# Reading an antibody interface on LYRM9, one swap at a time

How does an antibody hold a surface that is greasy in one place and charged almost everywhere else? The target is LYR motif-containing protein 9 (LYRM9). The patch in question is mostly helical. Leucine, tyrosine and phenylalanine side chains offer a hydrophobic surface, arginines surround it with positive charge, and a nearby loop carries aspartates. A binder has to bury the first, pair with the second and answer the third, all at once.

The structures here are models, and the effect of each swap is computed from interface scores, not measured in an experiment. Whether any of these antibodies really binds is unknown.

Target sequence: MAPLPGAELVQRPLQLYRYLLCCCRQLPTQGIQEHYKHAVRQSFRVHADEDNPERIQQIIKRAIEDADWVMNKYRKQH

Starting antibody, heavy chain (H:) and light chain (L:): VH: EVQLQQSGPELVKPGASVKISCKASGYDFEEYGFNWVKQSHGKNLEWIGLIIPLVDVIRYNQKFKGKATLTVDKSSRTAYMELLSLTSEDSAVYYCARKDIDGTGLAVWGAGTTVTVSS VL: DIQMTQTTSSLSASLGDRVTISCRASQDIKKLLHWYQQKPDGTVNLLIFYATKLQSGVPSRFSGSGSGTDYSLTISNLEQEDIATYFCQQVYNSPTTFGGGTKLEIK

Predicted complex (target, then binder):
């Protein structure tokens, strides 16, 4: 259920940011990679300073699920 | 050795502005926010705001909007806070601080910068 | 904004004493509270995070407790280096806010 190895090690918002950028690098074209890198950055402007540990885990879980969905979409097209 | 090194004391006149620096060393500069805290008369601590270089996020305590401006220079690994239109109420010690490696409390503090506004 | 109240502004105790410093929030903050020590020279140290968890490198004579609106920092076996001002901080709502501080002196 994880788009790349190491998803279980993500515990902080900025670890998530770096992990999701690594996921973007696996996408099939540079254009698609840059599109999703921009989307990841915009998403993180909302949550980068979260202090509530339960909210942090909810954010991480949702973001990893979304990344998995995106990466499967492009794997199925190829 | 994680460190936040702040600029020295400032003596300024009412109505002027001042820019305080906080240089980060010993860690990945972009991954942590710079929090700014005001301490009035050696007692009262107030959070001013935060700037996170990696994602270009700036948050202000509403009380300090229009008073404080937060910026960062990524090439010098330095955060700045500018205080505008100074009055005697702005005389304080100003700290920069960073969260713990696990993102919990403010574990790393600068030594503080004393700003004295006098006529 | 959430108000944090430390009703005792100054406290005097003897070496070896057990001291409790109180902090009250204006609403439930769900243990999202940190404790800080500010030495007389201005050095600030994080002691306790999330109300009860001891920061790495902090002596075990420091402990935190509480829930809801009422929180406490306890220092057992008071030592000379514990002369400082102690602050609580809530991180439940923005803006984060601090208590007014409790200055600890050793007589």
């Amino acid at each position: 259920m994880a788009p790349l190895p190491g998803a279980e090690l993500v515990q902080r918002p900025l670890q998530l940011y770096r992990y999701l950028l690594c996921c973007c690098r696996q996408l099939p074209t540079q254009g698609i990679q840059e599109h999703y890198k921009h989307a990841v950055r915009q998403s993180f402007r909302v949550h980068a300073d979260e202090d509530n540990p339960e909210r942090i885990q909810q954010i991480i879980k949702r973001a990893i699920e979304d990344a998995d969905w995106v990466m499967n979409k492009y794997r199925k097209q190829h | 050795e994680v460190q936040l090194q702040q600029s020295g004391p400032e003596l300024v006149k009412p109505g002027a502005s001042v820019k305080i620096s906080c240089k980060a060393s010993g860690y990945d500069f972009e991954e942590y926010g710079f929090n700014w805290v005001k301490q009035s008369h050696g007692k009262n601590l107030e959070w001013i705001g935060l700037i996170i270089p990696l994602v270009d996020v700036i948050r202000y305590n509403q009380k300090f909007k229009g008073k404080a401006t937060l910026t960062v220079d990524k090439s010098s690994r330095t955060a700045y806070m500018e205080l505008l239109s100074l009055t005697s109420e702005d005389s304080a010690v100003y700290y920069c601080a960073r969260k713990d490696i696990d993102g919990t409390g403010l574990a790393v503090w600068g030594a503080g910068t004393t700003v004295t506004v006098s006529s | 904004d959430i108000q944090m109240t430390q009703t005792t502004s100054s406290l005097s105790a003897s070496l070896g004493d057990r001291v409790t410093i109180s902090c009250r929030a204006s609403q439930d903050i769900k243990k999202l509270l940190h404790w800080y020590q500010q030495k007389p020279d201005g050095t600030v140290n994080l002691l306790i995070f999330y109300a009860t968890k001891l920061q790495s490198g902090v002596p075990s004579r420091f402990s935190g407790s509480g829930s809801g609106t009422d929180y406490s920092l306890t220092i057992s076996n008071l030592e000379q280096e514990d002369i400082a001002t102690y602050f609580c901080q809530q991180v439940y709502n923005s803006p984060t806010t601090f208590g007014g501080g409790t200055k600890l002196e050793i007589k």

Numbering runs sequentially along each chain, so it is not a standard antibody scheme. Binder residues carry the prefix H: or L:, while target residues are always called target residues.

In the starting model, H:L54 and H:V55 in CDR-H2 lie against target Y17, and H:V55 also reaches target F44. H:D28 and H:E31 pair with target R18, H:R59 with target D49, and H:K99 with target D51. The light chain covers the loop at target D51, N52 and P53. This is the first incumbent: each mutant is compared with the incumbent of the moment and replaces it only if it is predicted to be better.

## 1. Two light-chain contacts with the loop

What if L:Y50->I + L:V91->M are made together? L:Y50, in CDR-L2, uses its side chain to hydrogen-bond the backbone of target D51 and also rests on target P53. L:V91, in CDR-L3, sits against target D51.

Result: the pair is predicted to impair binding, and the incumbent stays. The mutant has no reliably modelled position, so its new contacts can't be read. One likely factor is that isoleucine has no hydroxyl with which to replace tyrosine's hydrogen bond, though the two swaps are not separated.

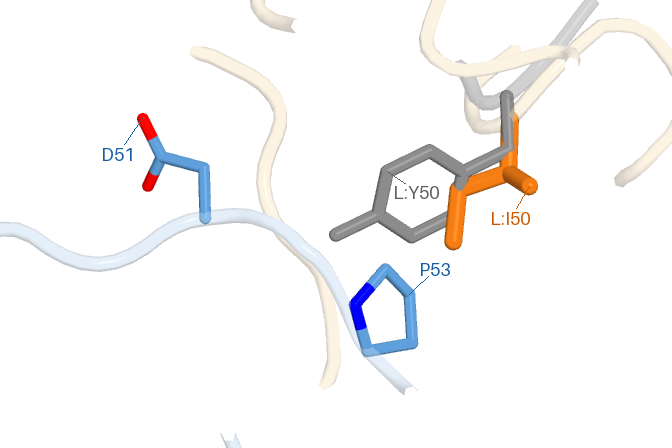
Close-up of L:Y50->I near target D51 and P53, with the old side chain in gray, the new one in orange and the target in blue. Throughout, dashed lines are the polar contacts of just the one model drawn; the text follows the consensus of the predictions, so the two can differ.

## 2. Small changes in CDR-H2 and CDR-L3

Can three modest swaps, H:L50->I + H:D56->G + L:V91->I, be tolerated? H:L50 lies against target D49, H:D56 makes only slight contact with target R45, and L:V91 covers target D51.

Result: a predicted loss, so the incumbent is kept. Again the model does not place the mutant with confidence. Glycine does remove the negative charge of H:D56 near an arginine, which may matter, but nothing here isolates that swap from the other two.

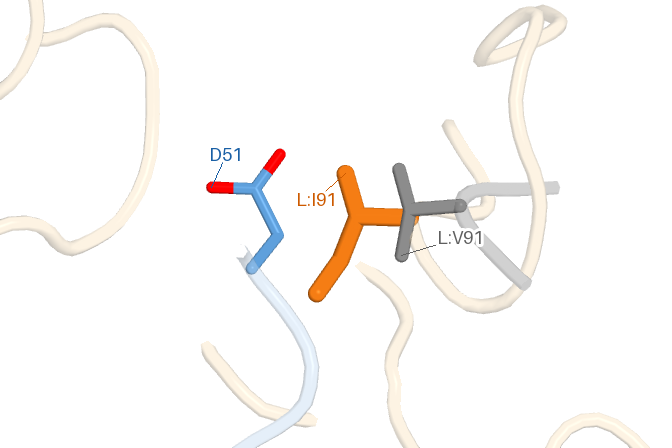
Close-up of L:V91->I beside target D51.

## 3. Trimming one loop, adding polarity to another

What does H:L50->A + H:I101->Q do? H:L50 still sits against target D49. H:I101, in CDR-H3, contributes a hydrogen bond from its own backbone to target R12.

Result: this mutant is predicted to bind worse, and the incumbent remains. Its placement is uncertain too, so the contacts do not explain the loss. Alanine offers less surface than leucine and glutamine is more polar than isoleucine; either could contribute.

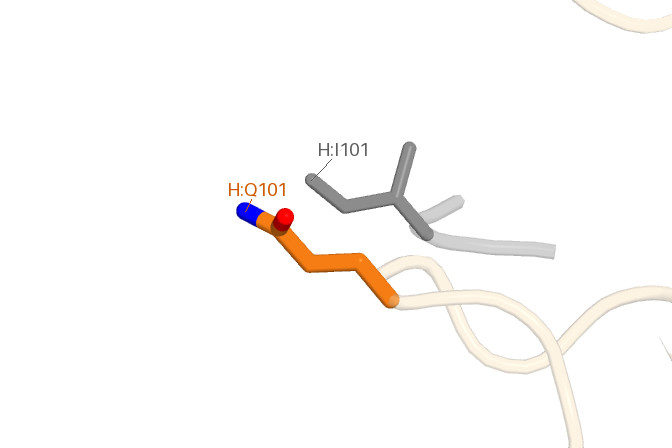
Close-up of H:I101->Q, with no target residue close enough to be drawn.

## 4. A ring where there was only hydrogen

Suppose a glycine in CDR-H1 becomes aromatic: H:G33->F. The glycine has no lasting contact with the target. Is there room for something so much larger?

Result: the swap is predicted to improve binding, and H:F33 joins the incumbent. The new ring only grazes target A48. Other contacts appear around it: the backbones of H:V55 and H:D56 now hydrogen-bond target R41 and R45, and H:R59 lies along target D49. The added bulk may help to settle the neighbouring CDR-H2 loop, but that is an inference.

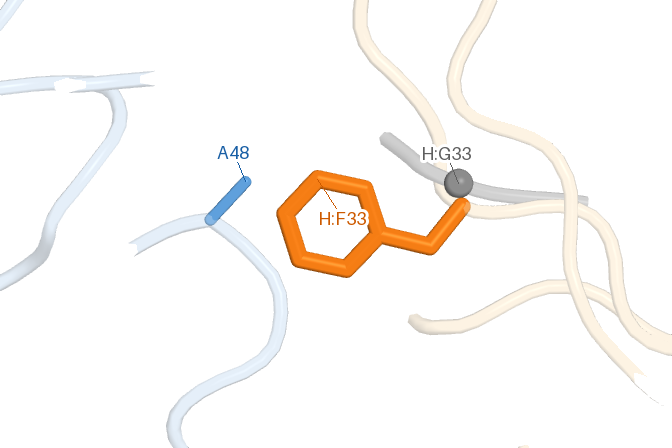
Close-up of H:G33->F near target A48.

## 5. Two new lysines

Now take H:V57->K + L:S94->K. H:V57, in CDR-H2, rests on target R45. L:S94, in CDR-L3, has no lasting contact. What might two positive charges find here?

Result: the pair is predicted to strengthen binding, and both lysines are carried forward. H:K57 hydrogen-bonds the backbone of target R45 and V46 and forms a salt bridge with target D49. L:K94 pairs with target D49 and D51 and also bonds the backbone of D49. Opposite charges attract, which is the likely reason, even though H:V55 and H:R59 each give up a hydrogen bond. The share of each lysine is unknown.

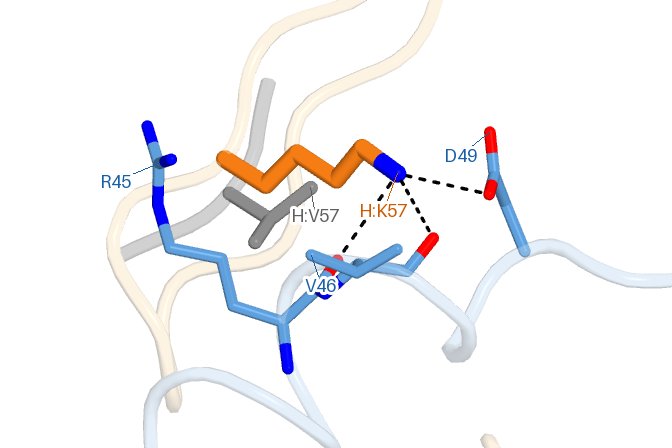
Close-up of H:V57->K near target R45, V46 and D49.

## 6. Three contact residues at once

How much do the existing contacts matter? Consider H:L54->M + H:D102->L + L:Y50->F. H:L54 covers target Y17 and F44, and its backbone bonds target R41. H:D102, in CDR-H3, lies over target R12 and L14, with hydrogen bonds to both. L:Y50 holds the backbone of target D51 and rests on target P53.

Result: together they are predicted to be very harmful, and none is kept. H:M54 still covers Y17 and F44 and adds target L14, but its backbone bond is gone. H:L102 keeps only its backbone bond to R12, and L:F50 keeps only P53. Lost polar contacts are a plausible cause, since neither leucine nor phenylalanine can make side-chain hydrogen bonds. The blame can't be divided.

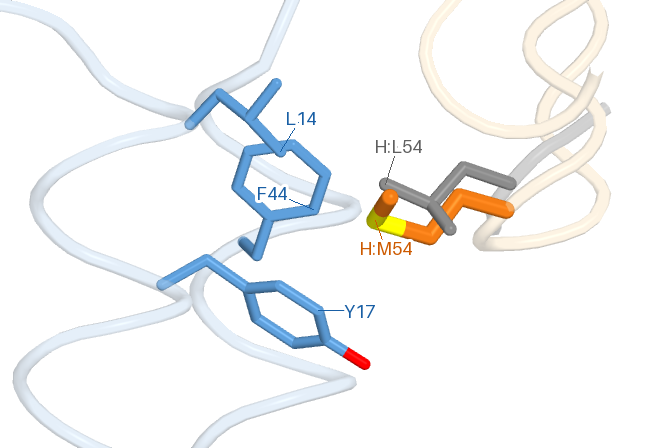
Close-up of H:L54->M near target L14, Y17 and F44.

## 7. Tyrosine in, tyrosine out

H:F33, gained earlier, now sits on target A48 and D49. L:Y50 and L:V91 hold their places by target D51 and P53. What follows from H:F33->Y + L:Y50->P + L:V91->W?

Result: a predicted loss, and the incumbent stands. H:Y33 does gain a side-chain hydrogen bond to the backbone of target A48, and L:W91 still covers target D51. L:P50, however, has no lasting contact at all. Proline lacks both the ring and the hydroxyl of tyrosine, which may outweigh the gain, but the three swaps were only modelled as a group.

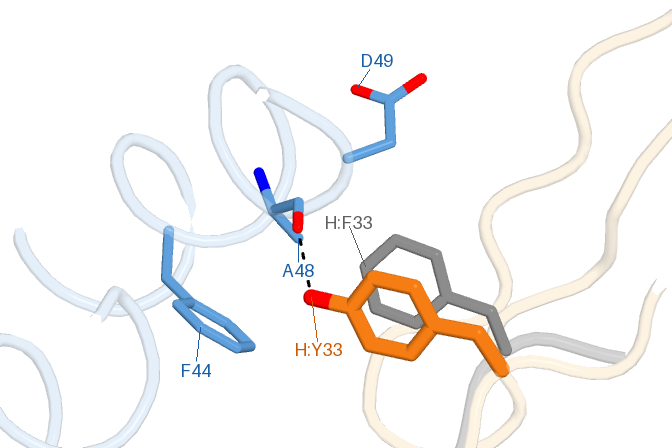
Close-up of H:F33->Y near target F44, A48 and D49.

## 8. Same atoms, different branching

Isoleucine and leucine are equally large and similarly greasy. Can H:I52->L matter? In CDR-H2, H:I52 brushes target A48 and D49.

Result: the swap is predicted to be helpful, and H:L52 enters the incumbent. It now lightly meets target F44 and A48, while H:K57 settles against target D49. The different branching of leucine may suit the space beside the phenylalanine better. The contact changes are small, so this explanation is tentative.

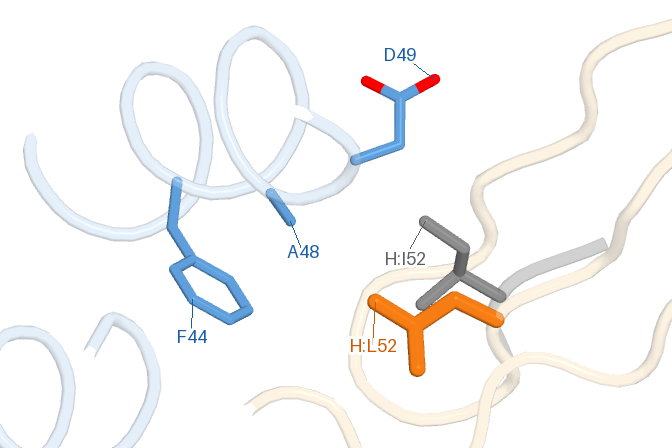
Close-up of H:I52->L near target F44, A48 and D49.

## 9. A polar tip in the greasy patch

What does H:L54->N do on its own? The leucine lies on target Y17 and F44, and its backbone bonds target R41.

Result: it is predicted to weaken binding greatly, and the incumbent is unchanged. The backbone bond survives, but the contact with both aromatic residues disappears, as does a salt bridge between H:D56 and target R41. A polar side chain is a poor match for a hydrophobic surface, which probably explains much of the loss.

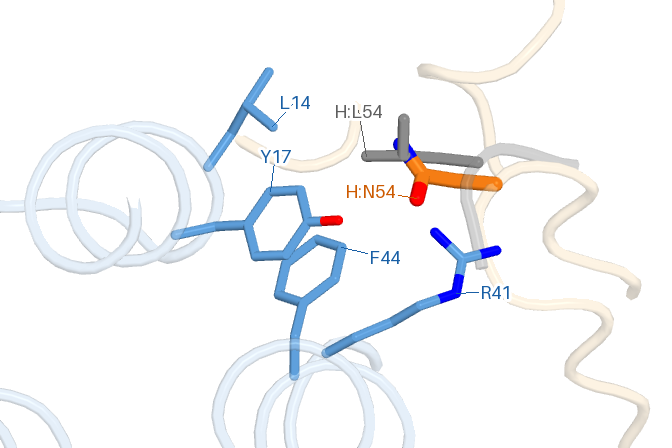
Close-up of H:L54->N near target L14, Y17, R41 and F44.

## 10. One charge kept, two shapes enlarged

Next come H:E31->D + H:G103->I + L:L32->Y. H:E31 touches target L14 and pairs with target R18. H:G103, in CDR-H3, gives a backbone hydrogen bond to target R12. L:L32, in CDR-L1, rests on target N52. Which of these can change?

Result: the trio is predicted to bind much worse and is dropped. H:D31 keeps both contacts of the glutamate, and L:Y32 even adds target P53 and a hydrogen bond to target E54. H:I103, though, only grazes R12, and the backbone bond is lost. The bulk added at the glycine is a reasonable suspect, not a proven one.

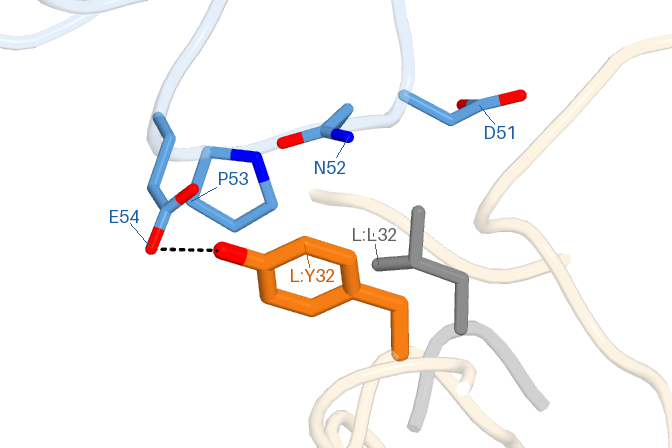
Close-up of L:L32->Y near target D51, N52, P53 and E54.

## 11. Removing one side chain, charging another

What if H:V55->G + L:Y50->R are combined? H:V55 covers target R41, F44 and R45 and bonds R45 through its backbone. L:Y50 is still the hydrogen-bonding partner of target D51.

Result: a large predicted loss, so both are discarded. Neither new residue keeps a lasting contact, and H:L54 and H:D56 lose their bonds to target R41 as well. Glycine has no side chain with which to cover the surface, which likely accounts for part of the damage.

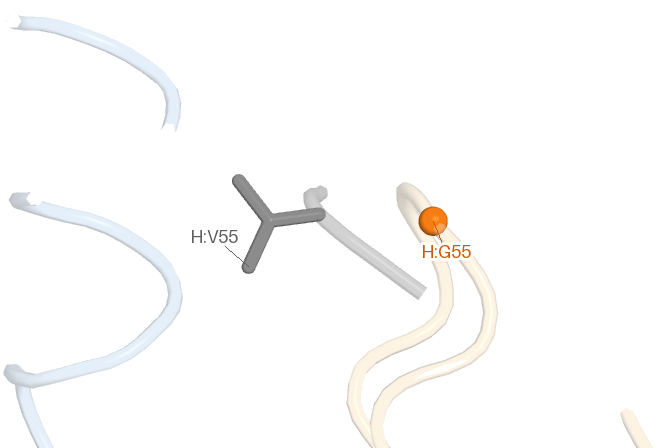
Close-up of H:V55->G, the old binder laid onto the new pose, with no target residue close enough to be drawn.

## 12. Trading a charge for a large ring

Can size replace charge? In H:R59->W + H:I101->M, the arginine forms a salt bridge with target D49, and the isoleucine now lies on target L14 and F44.

Result: the mutant is predicted to be harmful, and the incumbent stays. H:M101 keeps its contacts and adds target P13, but H:W59 merely grazes D49. Tryptophan is neutral and cannot form the salt bridge, which is the likeliest reason, although the swaps are not tested apart.

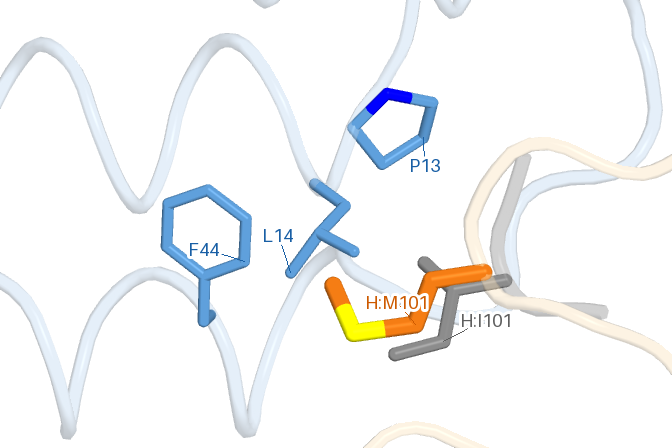
Close-up of H:I101->M near target P13, L14 and F44.

## 13. A residue away from the target

What should one expect from L:N93->S? This CDR-L3 asparagine has no lasting contact with the target.

Result: the swap is predicted to be harmless, with practically no change, and the incumbent is kept. The serine has no lasting contact either, which fits.

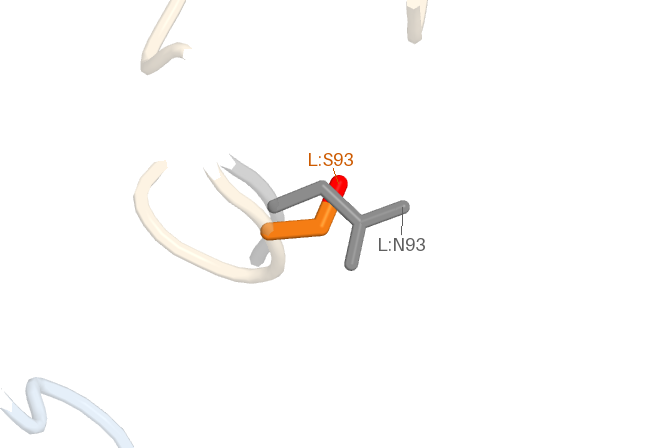
Close-up of L:N93->S, with no target residue close enough to be drawn.

## 14. A longer side chain and a lost glycine

Does more grease help? In H:V55->L + H:G103->S, the valine covers target R41, F44 and R45, and the glycine's backbone bonds target R12.

Result: the pair is predicted to impair binding, and neither is carried forward. H:L55 retains the valine's contacts and adds target Y17, yet H:S103 loses the bond to R12, and nearby bonds to target R41 vanish. A side chain at the glycine position may disturb the loop, but H:V55->L could share the blame.

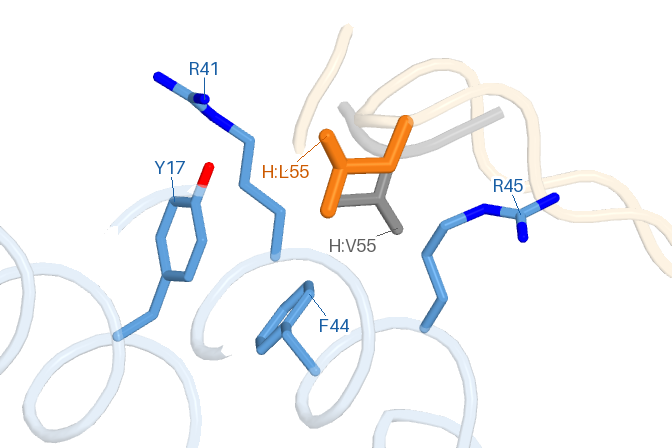
Close-up of H:V55->L near target Y17, R41, F44 and R45.

## 15. The same leucine, emptied

Position 54 has already been made polar. What if it has no side chain at all, as in H:L54->G? The leucine is still resting on target Y17 and F44.

Result: the swap is predicted to weaken binding, though less severely than asparagine did, and the incumbent holds. The backbone bond to target R41 remains, while the cover over Y17 and F44 is gone. Losing hydrophobic surface fits both single swaps here.

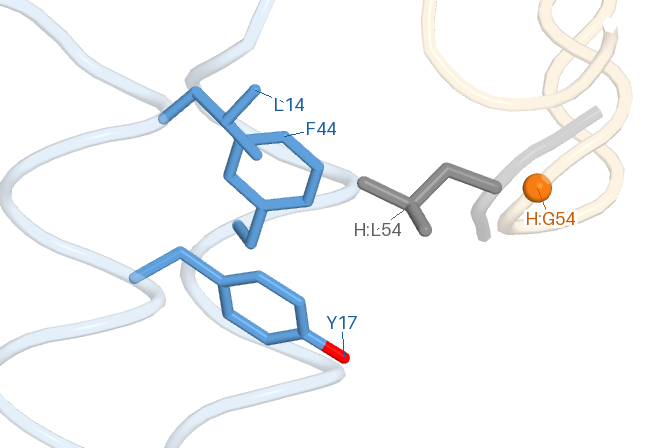
Close-up of H:L54->G near target L14, Y17 and F44.

## 16. Three residues with no target contact

Finally, H:F34->Y + H:A107->D + L:N93->S. None of the three old residues, in CDR-H1, CDR-H3 and CDR-L3, has a lasting contact with the target. Can such changes count?

Result: the trio is predicted to improve binding, and all three join the incumbent. None of the new residues has a lasting target contact, so the contacts don't explain the gain. L:N93->S alone made practically no difference, which points towards the heavy-chain swaps or a combined effect.

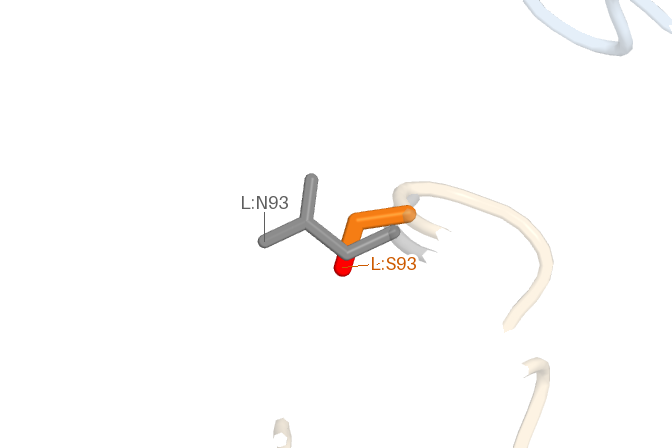
Close-up of L:N93->S, with no target residue close enough to be drawn.

## The overall best

The last mutant is the best of the series, with a large predicted gain over the starting antibody. It carries H:G33->F, H:F34->Y, H:I52->L, H:V57->K, H:A107->D, L:N93->S and L:S94->K.

Final antibody, heavy and light chains: VH: EVQLQQSGPELVKPGASVKISCKASGYDFEEYFYNWVKQSHGKNLEWIGLILPLVDKIRYNQKFKGKATLTVDKSSRTAYMELLSLTSEDSAVYYCARKDIDGTGLDVWGAGTTVTVSS VL: DIQMTQTTSSLSASLGDRVTISCRASQDIKKLLHWYQQKPDGTVNLLIFYATKLQSGVPSRFSGSGSGTDYSLTISNLEQEDIATYFCQQVYSKPTTFGGGTKLEIK

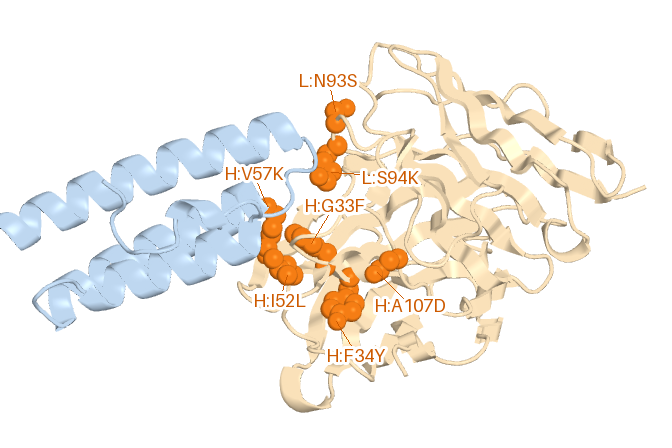
The whole final complex, target pale blue and binder pale orange, with the side chains that differ from the start as orange spheres.

## What this target wants from a binder

The predictions favor a hydrophobic CDR-H2 tip over target Y17 and F44. The clearest evidence is at H:54, where leucine is preferred to both asparagine and glycine in single swaps; methionine was only seen in a losing group. Leucine at H:52 and phenylalanine at H:33 are also favored, each on its own evidence.

Around that patch, the predictions favor matched charges. Lysines at H:57 and L:94 answer target D49 and D51, with their gain shared between them. H:R59 meets D49 as well, and H:E31 and H:D56 face target arginines. Swaps that removed charge at H:56 or H:59 came in losing groups, so those positions deserve caution, not certainty.

L:Y50 is best left as tyrosine: isoleucine, phenylalanine, proline and arginine all appeared in losing mutants, though never alone. H:G103 is similar, since both isoleucine and serine cost its backbone bond to target R12. H:V55 also looks worth keeping, with the same doubt.

What to avoid, then, is polarity or emptiness over the aromatic patch, neutral replacements for paired charges, and bulk at H:G103. Residues beyond the contact surface may still matter, as the last gain suggests, but these models do not show why.